# Shaping a nanobody against CutA

Our target is the divalent-cation tolerance protein CutA, from Planctomycetota.

Target sequence: MSDRVDDLAEDMANGLAYVTTTVANLDDAEKLAGELVSQSLAACVQIDGPITSHYRWAGKVQTSSEYRLSIKTSQKAWPRLLSKLPKMHPYEEPEIIMTKIDQFSPGYGSWVIDQTT

Starting nanobody, numbered sequentially along the chain: EVQLLESGGGEVQPGGSLRLSCAASGFIFMKSGMSWYRQAPGKQREWVSYIRGSGSTEYAESVKGRFTISRDNAKNTLYLQMSSLRAEDTAVYYCAKREQSGRKEITSLEGLVWGQGTLVTVKP

Structure prediction before any mutation:
Amino acid sequence: MSDRVDDLAEDMANGLAYVTTTVANLDDAEKLAGELVSQSLAACVQIDGPITSHYRWAGKVQTSSEYRLSIKTSQKAWPRLLSKLPKMHPYEEPEIIMTKIDQFSPGYGSWVIDQTT
Amino acid sequence: EVQLLESGGGEVQPGGSLRLSCAASGFIFMKSGMSWYRQAPGKQREWVSYIRGSGSTEYAESVKGRFTISRDNAKNTLYLQMSSLRAEDTAVYYCAKREQSGRKEITSLEGLVWGQGTLVTVKP
Repeated sequence: MSDRVDDLAEDMANGLAYVTTTVANLDDAEKLAGELVSQSLAACVQIDGPITSHYRWAGKVQTSSEYRLSIKTSQKAWPRLLSKLPKMHPYEEPEIIMTKIDQFSPGYGSWVIDQTT
Repeated sequence: EVQLLESGGGEVQPGGSLRLSCAASGFIFMKSGMSWYRQAPGKQREWVSYIRGSGSTEYAESVKGRFTISRDNAKNTLYLQMSSLRAEDTAVYYCAKREQSGRKEITSLEGLVWGQGTLVTVKP
């Protein structure tokens, strides 16, 4: 494709995205991480945990043990990820939040974009 | 008041099919995730399937490929199409909604509102 270089430059200028979600157990975290990468919705998913979450539910403050998924993707892929992730998630109302990554090493950035095209 | 009324249960031969319905009222149906659970005699209730307001679905491994959950938001109705039925599928089937949605696992039994159930019997 004669305009692949122009597409990469535009995608690099748009930037990357750092997205987080959480799940209740490691098996779900690993399944979701694998699915996100296999569907090119993420270039890399890192799993941290266990973490402790405090939140209000049913009128009471509760605590839970969870695992965090740190999802590295592109701004270009973000709308598709936002559309699909709720449909793949084991929670009814999952955390799905995005932070823009405006600066990154060029080799890493081009790799992330290539993996999420 | 949340009301859930299951119907469509009955007797069926192994390998047969049934379609269950759940009429829902008392909440904004299209914004709510809905579940089917089942309880075999002498067993705990177990999660079968879940459908989001958006229409995306999840299934227990024991029913994947055989059962299809669906919804008609215009009719406030939840469905479970069951096929390739087996003796182990014999149970009372319940429609369920979590009273307050939140960061709860789809399969959690916590905080559910239940229908009265409909009996499915797969003959030996």

Every structure and every effect on binding here is computed rather than measured, and reflects how a structure prediction model judges the interface.

## 1. G102->P

We begin in the binder's CDR3 with G102->P, which is predicted to bind more weakly. The glycine makes a backbone-to-backbone hydrogen bond with target E93. Proline restricts the backbone and lacks an amide hydrogen, so it may disturb that arrangement, though this candidate cannot be placed reliably. The starting design remains the running best.

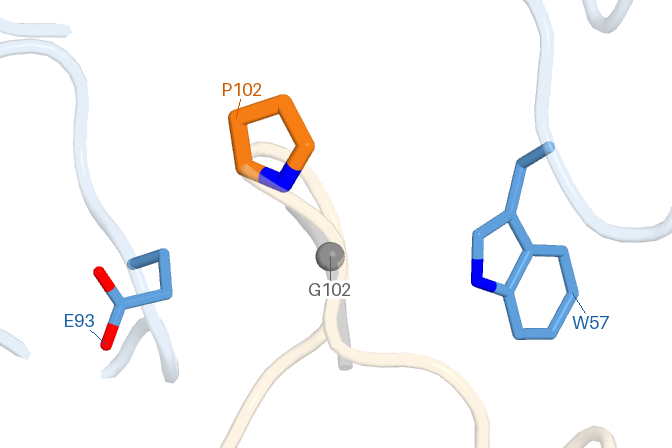
G102->P near target W57 and E93, with the old residue gray, the new one orange and the target's residues blue. Throughout, dashed lines are the polar contacts of just the one model drawn; the text counts only contacts that most of the models share.

## 2. Q100->W

Two residues earlier, Q100->W is predicted to bind far more weakly, so we drop it. The glutamine hydrogen-bonds to the backbone of target A58 and, through its own backbone, to W57. Perhaps the bulky indole cannot fit there, but we have no dependable structure to check.

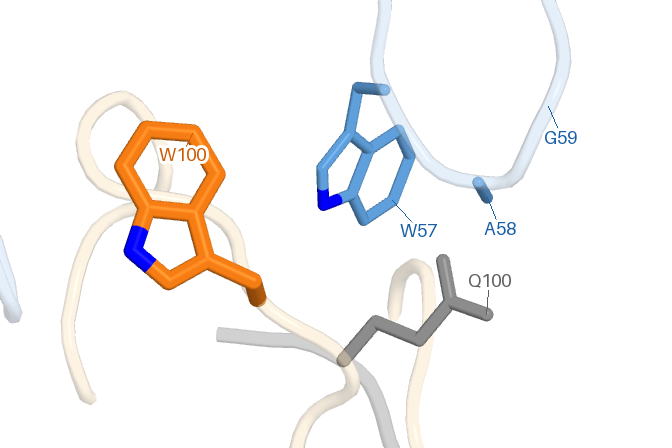
Q100->W beside target W57, A58 and G59.

## 3. G102->R, K104->L, I106->L, E110->N

Now four CDR3 mutations together: G102->R, K104->L, I106->L and E110->N. Predicted binding is much weaker, and none is kept. Originally, binder positions 102, 104 and 106 pair backbone to backbone with target E93, E92 and P90, while E110 rests against target W57. The new binding mode is uncertain, and we cannot single out a culprit.

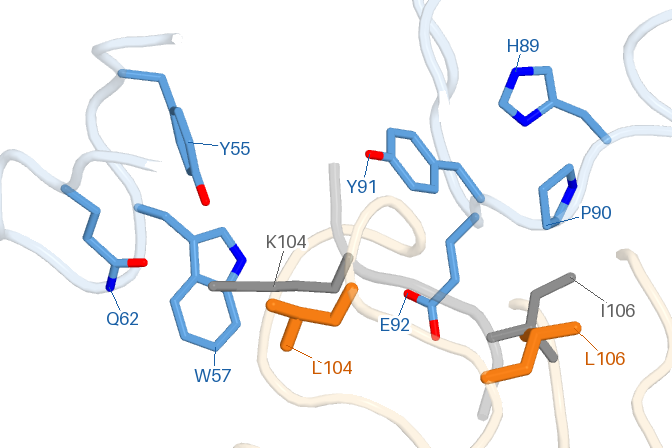
K104->L and I106->L, overlaid on the earlier design's pose, near target W57, P90, Y91 and E92.

## 4. Y50->H

Over in CDR2, Y50->H is expected to bind more weakly. The tyrosine lies against target E92, and a smaller ring might cover that surface less well. That is only a guess, since the model finds no convincing placement. We keep tyrosine.

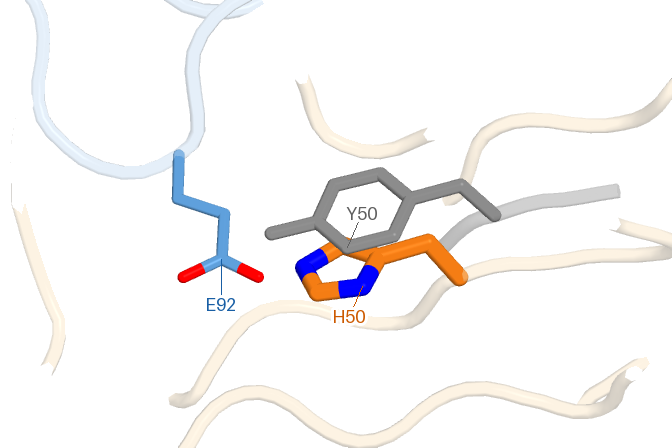
Y50->H next to target E92.

## 5. G102->F

Back in CDR3, G102->F is predicted to bind more tightly and becomes the running best. Glycine's backbone bond to target E93 gives way to packing against E93 and E95. Binder R103 also gains a salt bridge to target E95, while losing its hydrogen bond to T22, and some packing disappears elsewhere. Presumably the added surface and charge pairing outweigh those losses.

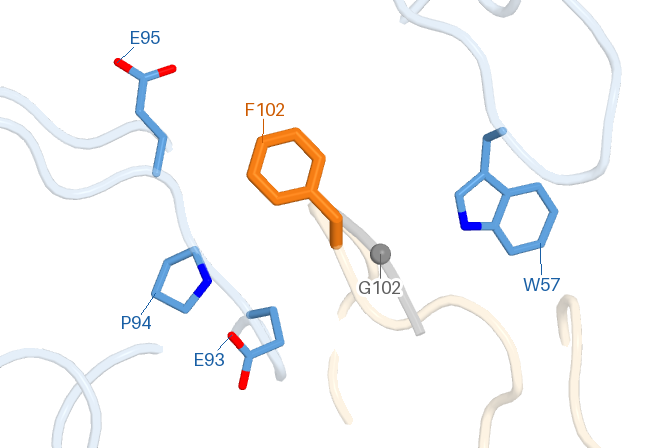
G102->F among target W57, E93, P94 and E95.

## 6. E58->N, Q100->Y, F102->P, I106->K

This candidate combines E58->N in CDR2 with Q100->Y, F102->P and I106->K in CDR3. It is predicted to bind more tightly, and we carry all four forward.

Where binder E58 only grazes target K87, asparagine settles against it and hydrogen-bonds to its backbone. Y100 trades a bond to the backbone of target A58 for one to that of E93. K106 keeps the backbone pairing with target P90 and adds bonds to the backbone of H89 and Y91, as suits an amine among carbonyls. P102 retains contact with target E95.

Notice that proline, unfavorable in our first candidate, is accommodated in this company. We cannot credit any one mutation.

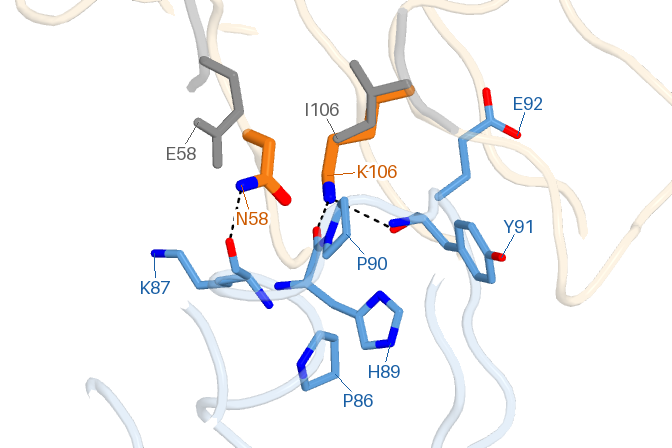
I106->K and E58->N near target K87, H89, P90 and Y91.

## 7. R103->G

With R103->G in CDR3, the nanobody is predicted to bind more weakly. Arginine lies against target S53, Y55 and Y91 and forms salt bridges with E66 and E95. Glycine leaves just a glancing contact with Y91. Losing both packing and charge pairing is the likely cost, so arginine stays.

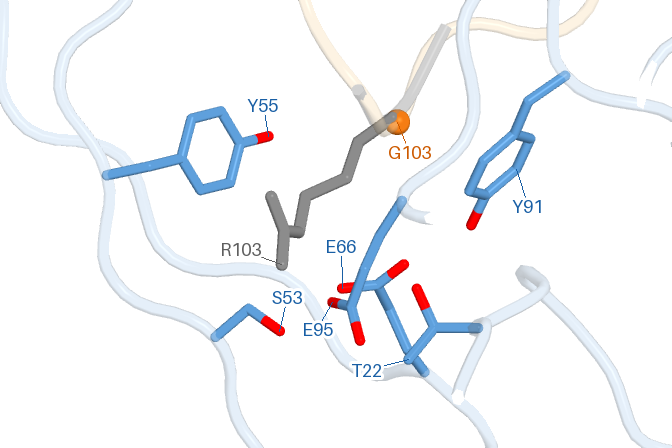
R103->G with target S53, Y55, E66, Y91 and E95.

## 8. K106->V

What about K106->V, further along CDR3? Predicted binding is essentially unchanged, and the running best keeps lysine. Valine gives up the bonds to target H89 and Y91, but preserves the backbone pairing with P90 and contact with E92. This suggests that lysine's extra bonds bring little net benefit.

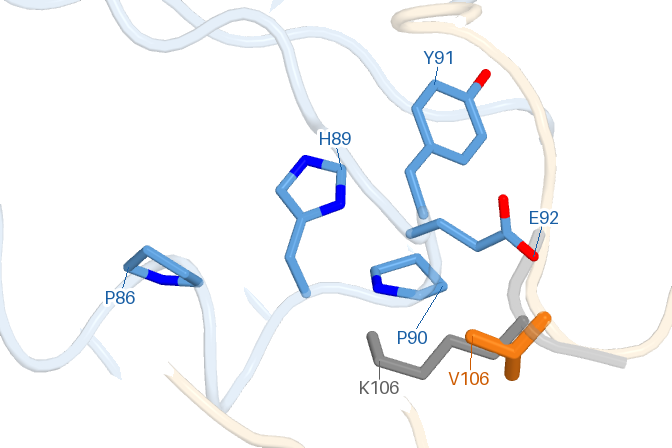
K106->V beside target H89, P90, Y91 and E92.

## 9. P102->K

Next comes P102->K in CDR3, predicted to bind far more weakly. Proline sits against target E95, so you might think a positive charge would be welcome. Yet the candidate has no trustworthy placement. Loop shape may matter more here than charge, and we stay with proline.

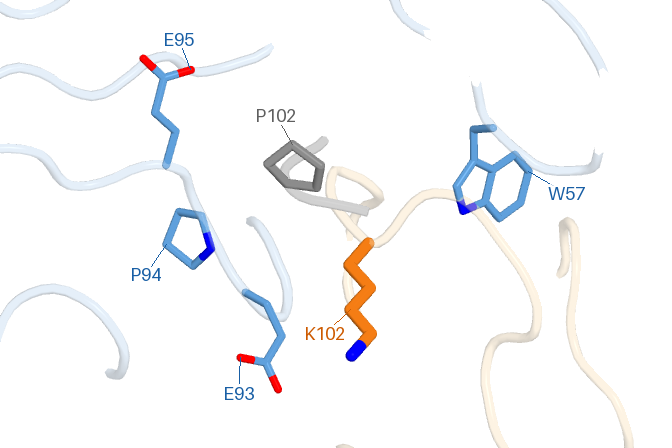
P102->K, overlaid on the earlier design's pose, near target W57, E93, P94 and E95.

## 10. E110->Y

Late in CDR3, E110->Y also gives much weaker predicted binding and is set aside. The glutamate rests against target W57. An aromatic ring could in principle stack on tryptophan, but the modelled complex is too uncertain to show that, or to explain the loss.

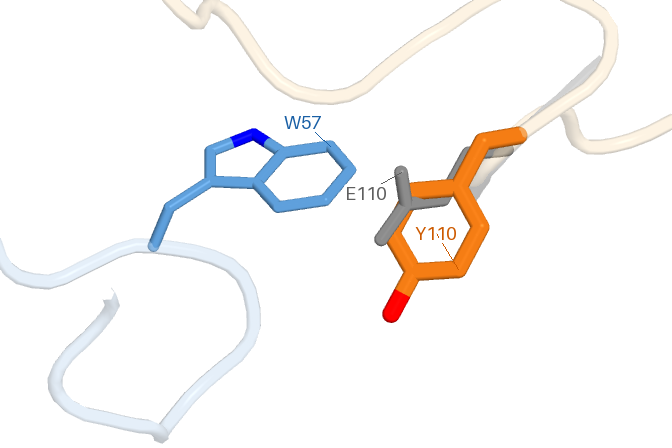
E110->Y next to target W57.

## 11. E99->F

Near the start of CDR3, E99->F is predicted to bind more weakly. Both residues contact target W57 and bond to it through their backbone, but phenylalanine loses the hydrogen bond to the backbone of A58. Binder E110 also comes away from W57. The polar side chain seems the better fit, and we retain it.

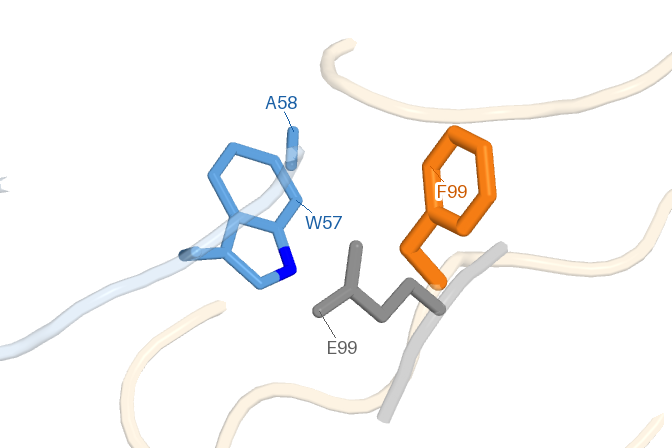
E99->F beside target W57 and A58.

## 12. K104->I

The CDR3 mutation K104->I is predicted to bind more tightly, giving us a new running best. Isoleucine preserves the contact with target W57 and the backbone pairing with E92, and adds packing against E92. You might expect lysine to suit an acidic neighbor, but it makes no salt bridge here. A compact hydrophobic side chain probably fills the space better, without the cost of partly burying a charge.

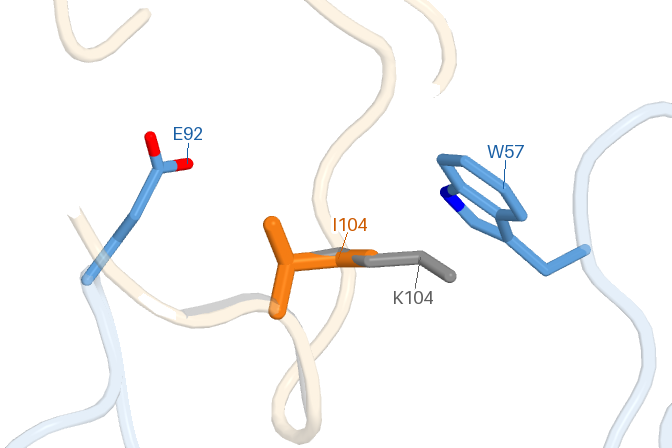
K104->I with target W57 and E92.

## 13. G33->V, N58->T, R103->N, G111->D

Here all three loops change: G33->V in CDR1, N58->T in CDR2, and R103->N and G111->D in CDR3. The candidate is expected to bind far more weakly, and we discard it.

V33 gains packing against target E92 and E93, and D111 against W57. But T58 loses the bond to target K87, binder Y50 lets go of target E93, and N103, despite bonding to target Y55, has no salt bridges. Any of these could contribute.

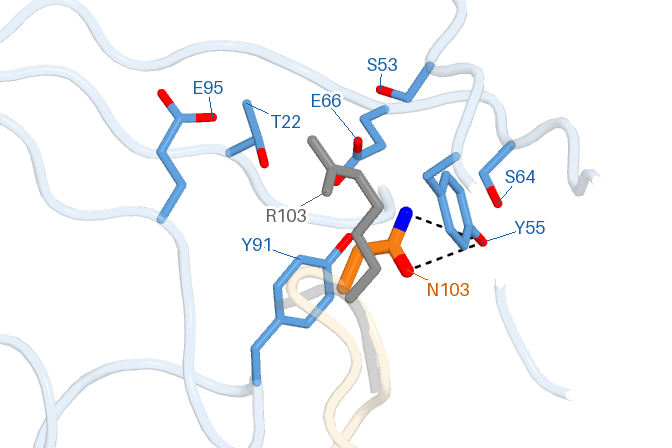
R103->N among target Y55, E66, Y91 and E95.

## 14. Y50->N, G53->H, N58->E, R103->F

Now take Y50->N, G53->H and N58->E in CDR2, with R103->F in CDR3. Together they are predicted to bind more weakly, so the running best stands.

N50 loses target E93 and hardly reaches E92, H53 finds no lasting partner, and E58 touches target K87 without the backbone bond. F103 still lies against target S53, Y55 and E66, but cannot form salt bridges. Lost polar interactions are a plausible cause, though we cannot separate their effects.

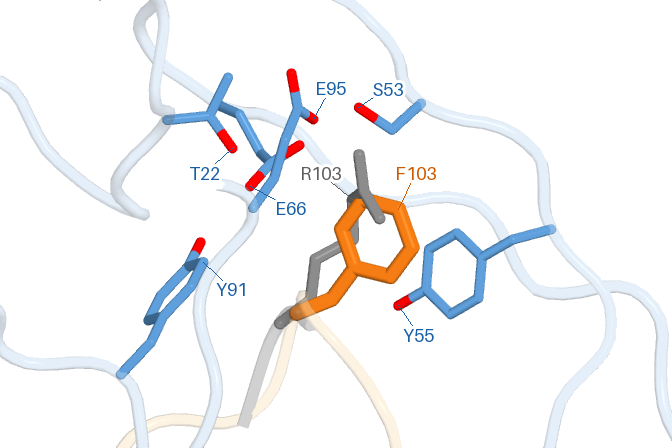
R103->F among target S53, Y55, E66 and E95.

## 15. G33->I

On its own in CDR1, G33->I is predicted to bind much more weakly. Glycine only brushes target E93, whereas isoleucine presses against E92 and E93, and binder R52 gains a salt bridge to E93. However, binder Y50 loses its hold on E93, just as it does in the candidate carrying V33. A branched side chain here may crowd out that interaction, so we keep glycine.

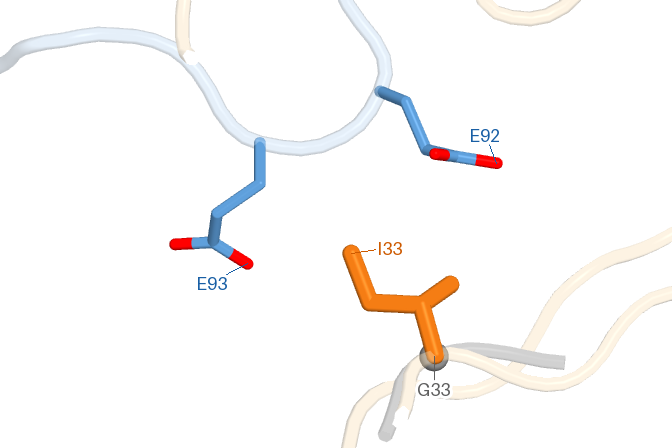
G33->I beside target E92 and E93.

## 16. G53->A, Y100->R, P102->I, K106->I

We combine G53->A in CDR2 with Y100->R, P102->I and K106->I in CDR3. Computed binding is far weaker, and nothing carries forward.

A53 makes no consistent contact, and I106 preserves the pairing with target P90. R100 loses the hydrogen bonds to target W57 and E93, while I102 only skims the target. Binder R103 also loses its salt bridge to target E95. A shifted CDR3 could explain this, but no mutation is isolated.

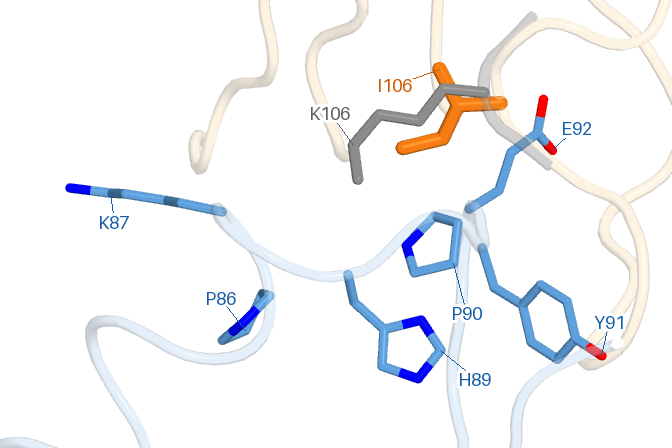
K106->I near target H89, P90, Y91 and E92.

## 17. I28->T

In CDR1, I28->T leaves predicted binding about the same. Neither residue has a persistent contact with CutA, which probably explains the indifference. The running best keeps isoleucine.

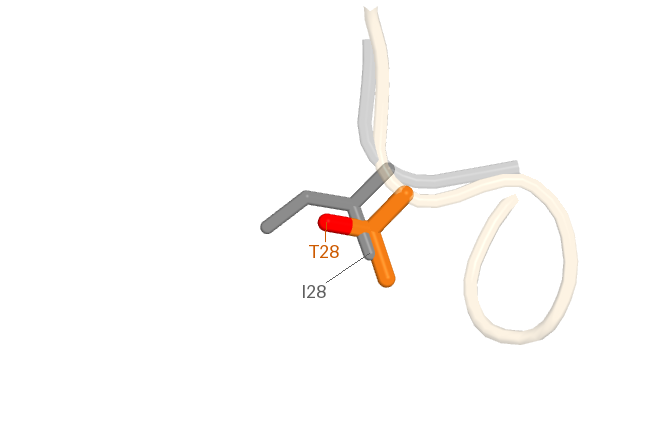
I28->T, with no target residue close enough to draw.

## 18. P102->F

We return to CDR3 with P102->F, which is predicted to bind far more weakly, so proline stays. Phenylalanine gives up contact with target E95 and bonds through its backbone to W57. Binder E99 loses its own bond to W57, and Y50 loses target E93, suggesting a rearranged loop. Remember that phenylalanine improves on glycine in candidate 5: its value apparently depends on its neighbors.

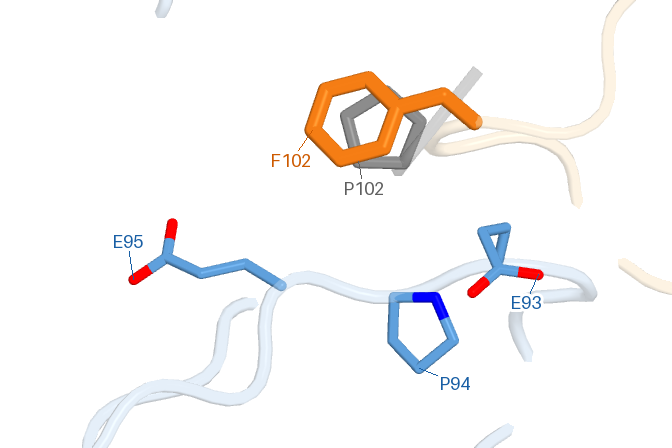
P102->F near target E93, P94 and E95.

## What CutA wants from a binder

Our overall best is candidate 12, carrying E58->N, Q100->Y, G102->P, K104->I and I106->K. It is predicted to bind far more tightly than the start, with moderate confidence in the modelled interface.

Final sequence: EVQLLESGGGEVQPGGSLRLSCAASGFIFMKSGMSWYRQAPGKQREWVSYIRGSGSTNYAESVKGRFTISRDNAKNTLYLQMSSLRAEDTAVYYCAKREYSPRIEKTSLEGLVWGQGTLVTVKP

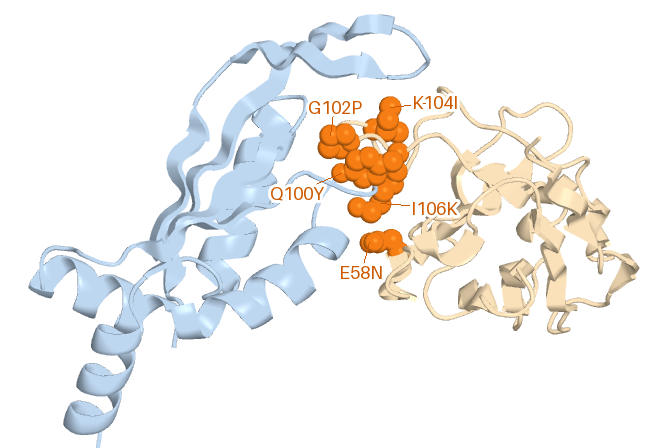
The whole final complex, with the target pale blue, the binder pale orange and side chains that differ from the start as orange spheres.

So what do the predictions favor? First, a CDR3 whose backbone pairs with target E92 and P90 through positions 104 and 106. Hydrophobic isoleucine is preferred over lysine at 104, while 106 accepts lysine or valine. Proline suits 102 in this final loop, though not in the starting one.

Second, they favor well-placed polar groups: arginine at 103 to reach target E66 and E95, glutamates at 99 and 110 beside target W57, and tyrosine at 50 against target E92 and E93. Binder N58 and Y100 bond to the target's backbone, but their benefit is seen only in combination. Binder R52 also bonds to that backbone, and R98 pairs with target E92, though neither is varied.

Finally, they argue against branched bulk at binder position 33, the aromatic replacements tried at 99 and 110, stripping away R103, and lysine or phenylalanine at 102 in the final loop. An added contact can cost an existing one, so judge each mutation by what happens to its neighbors too.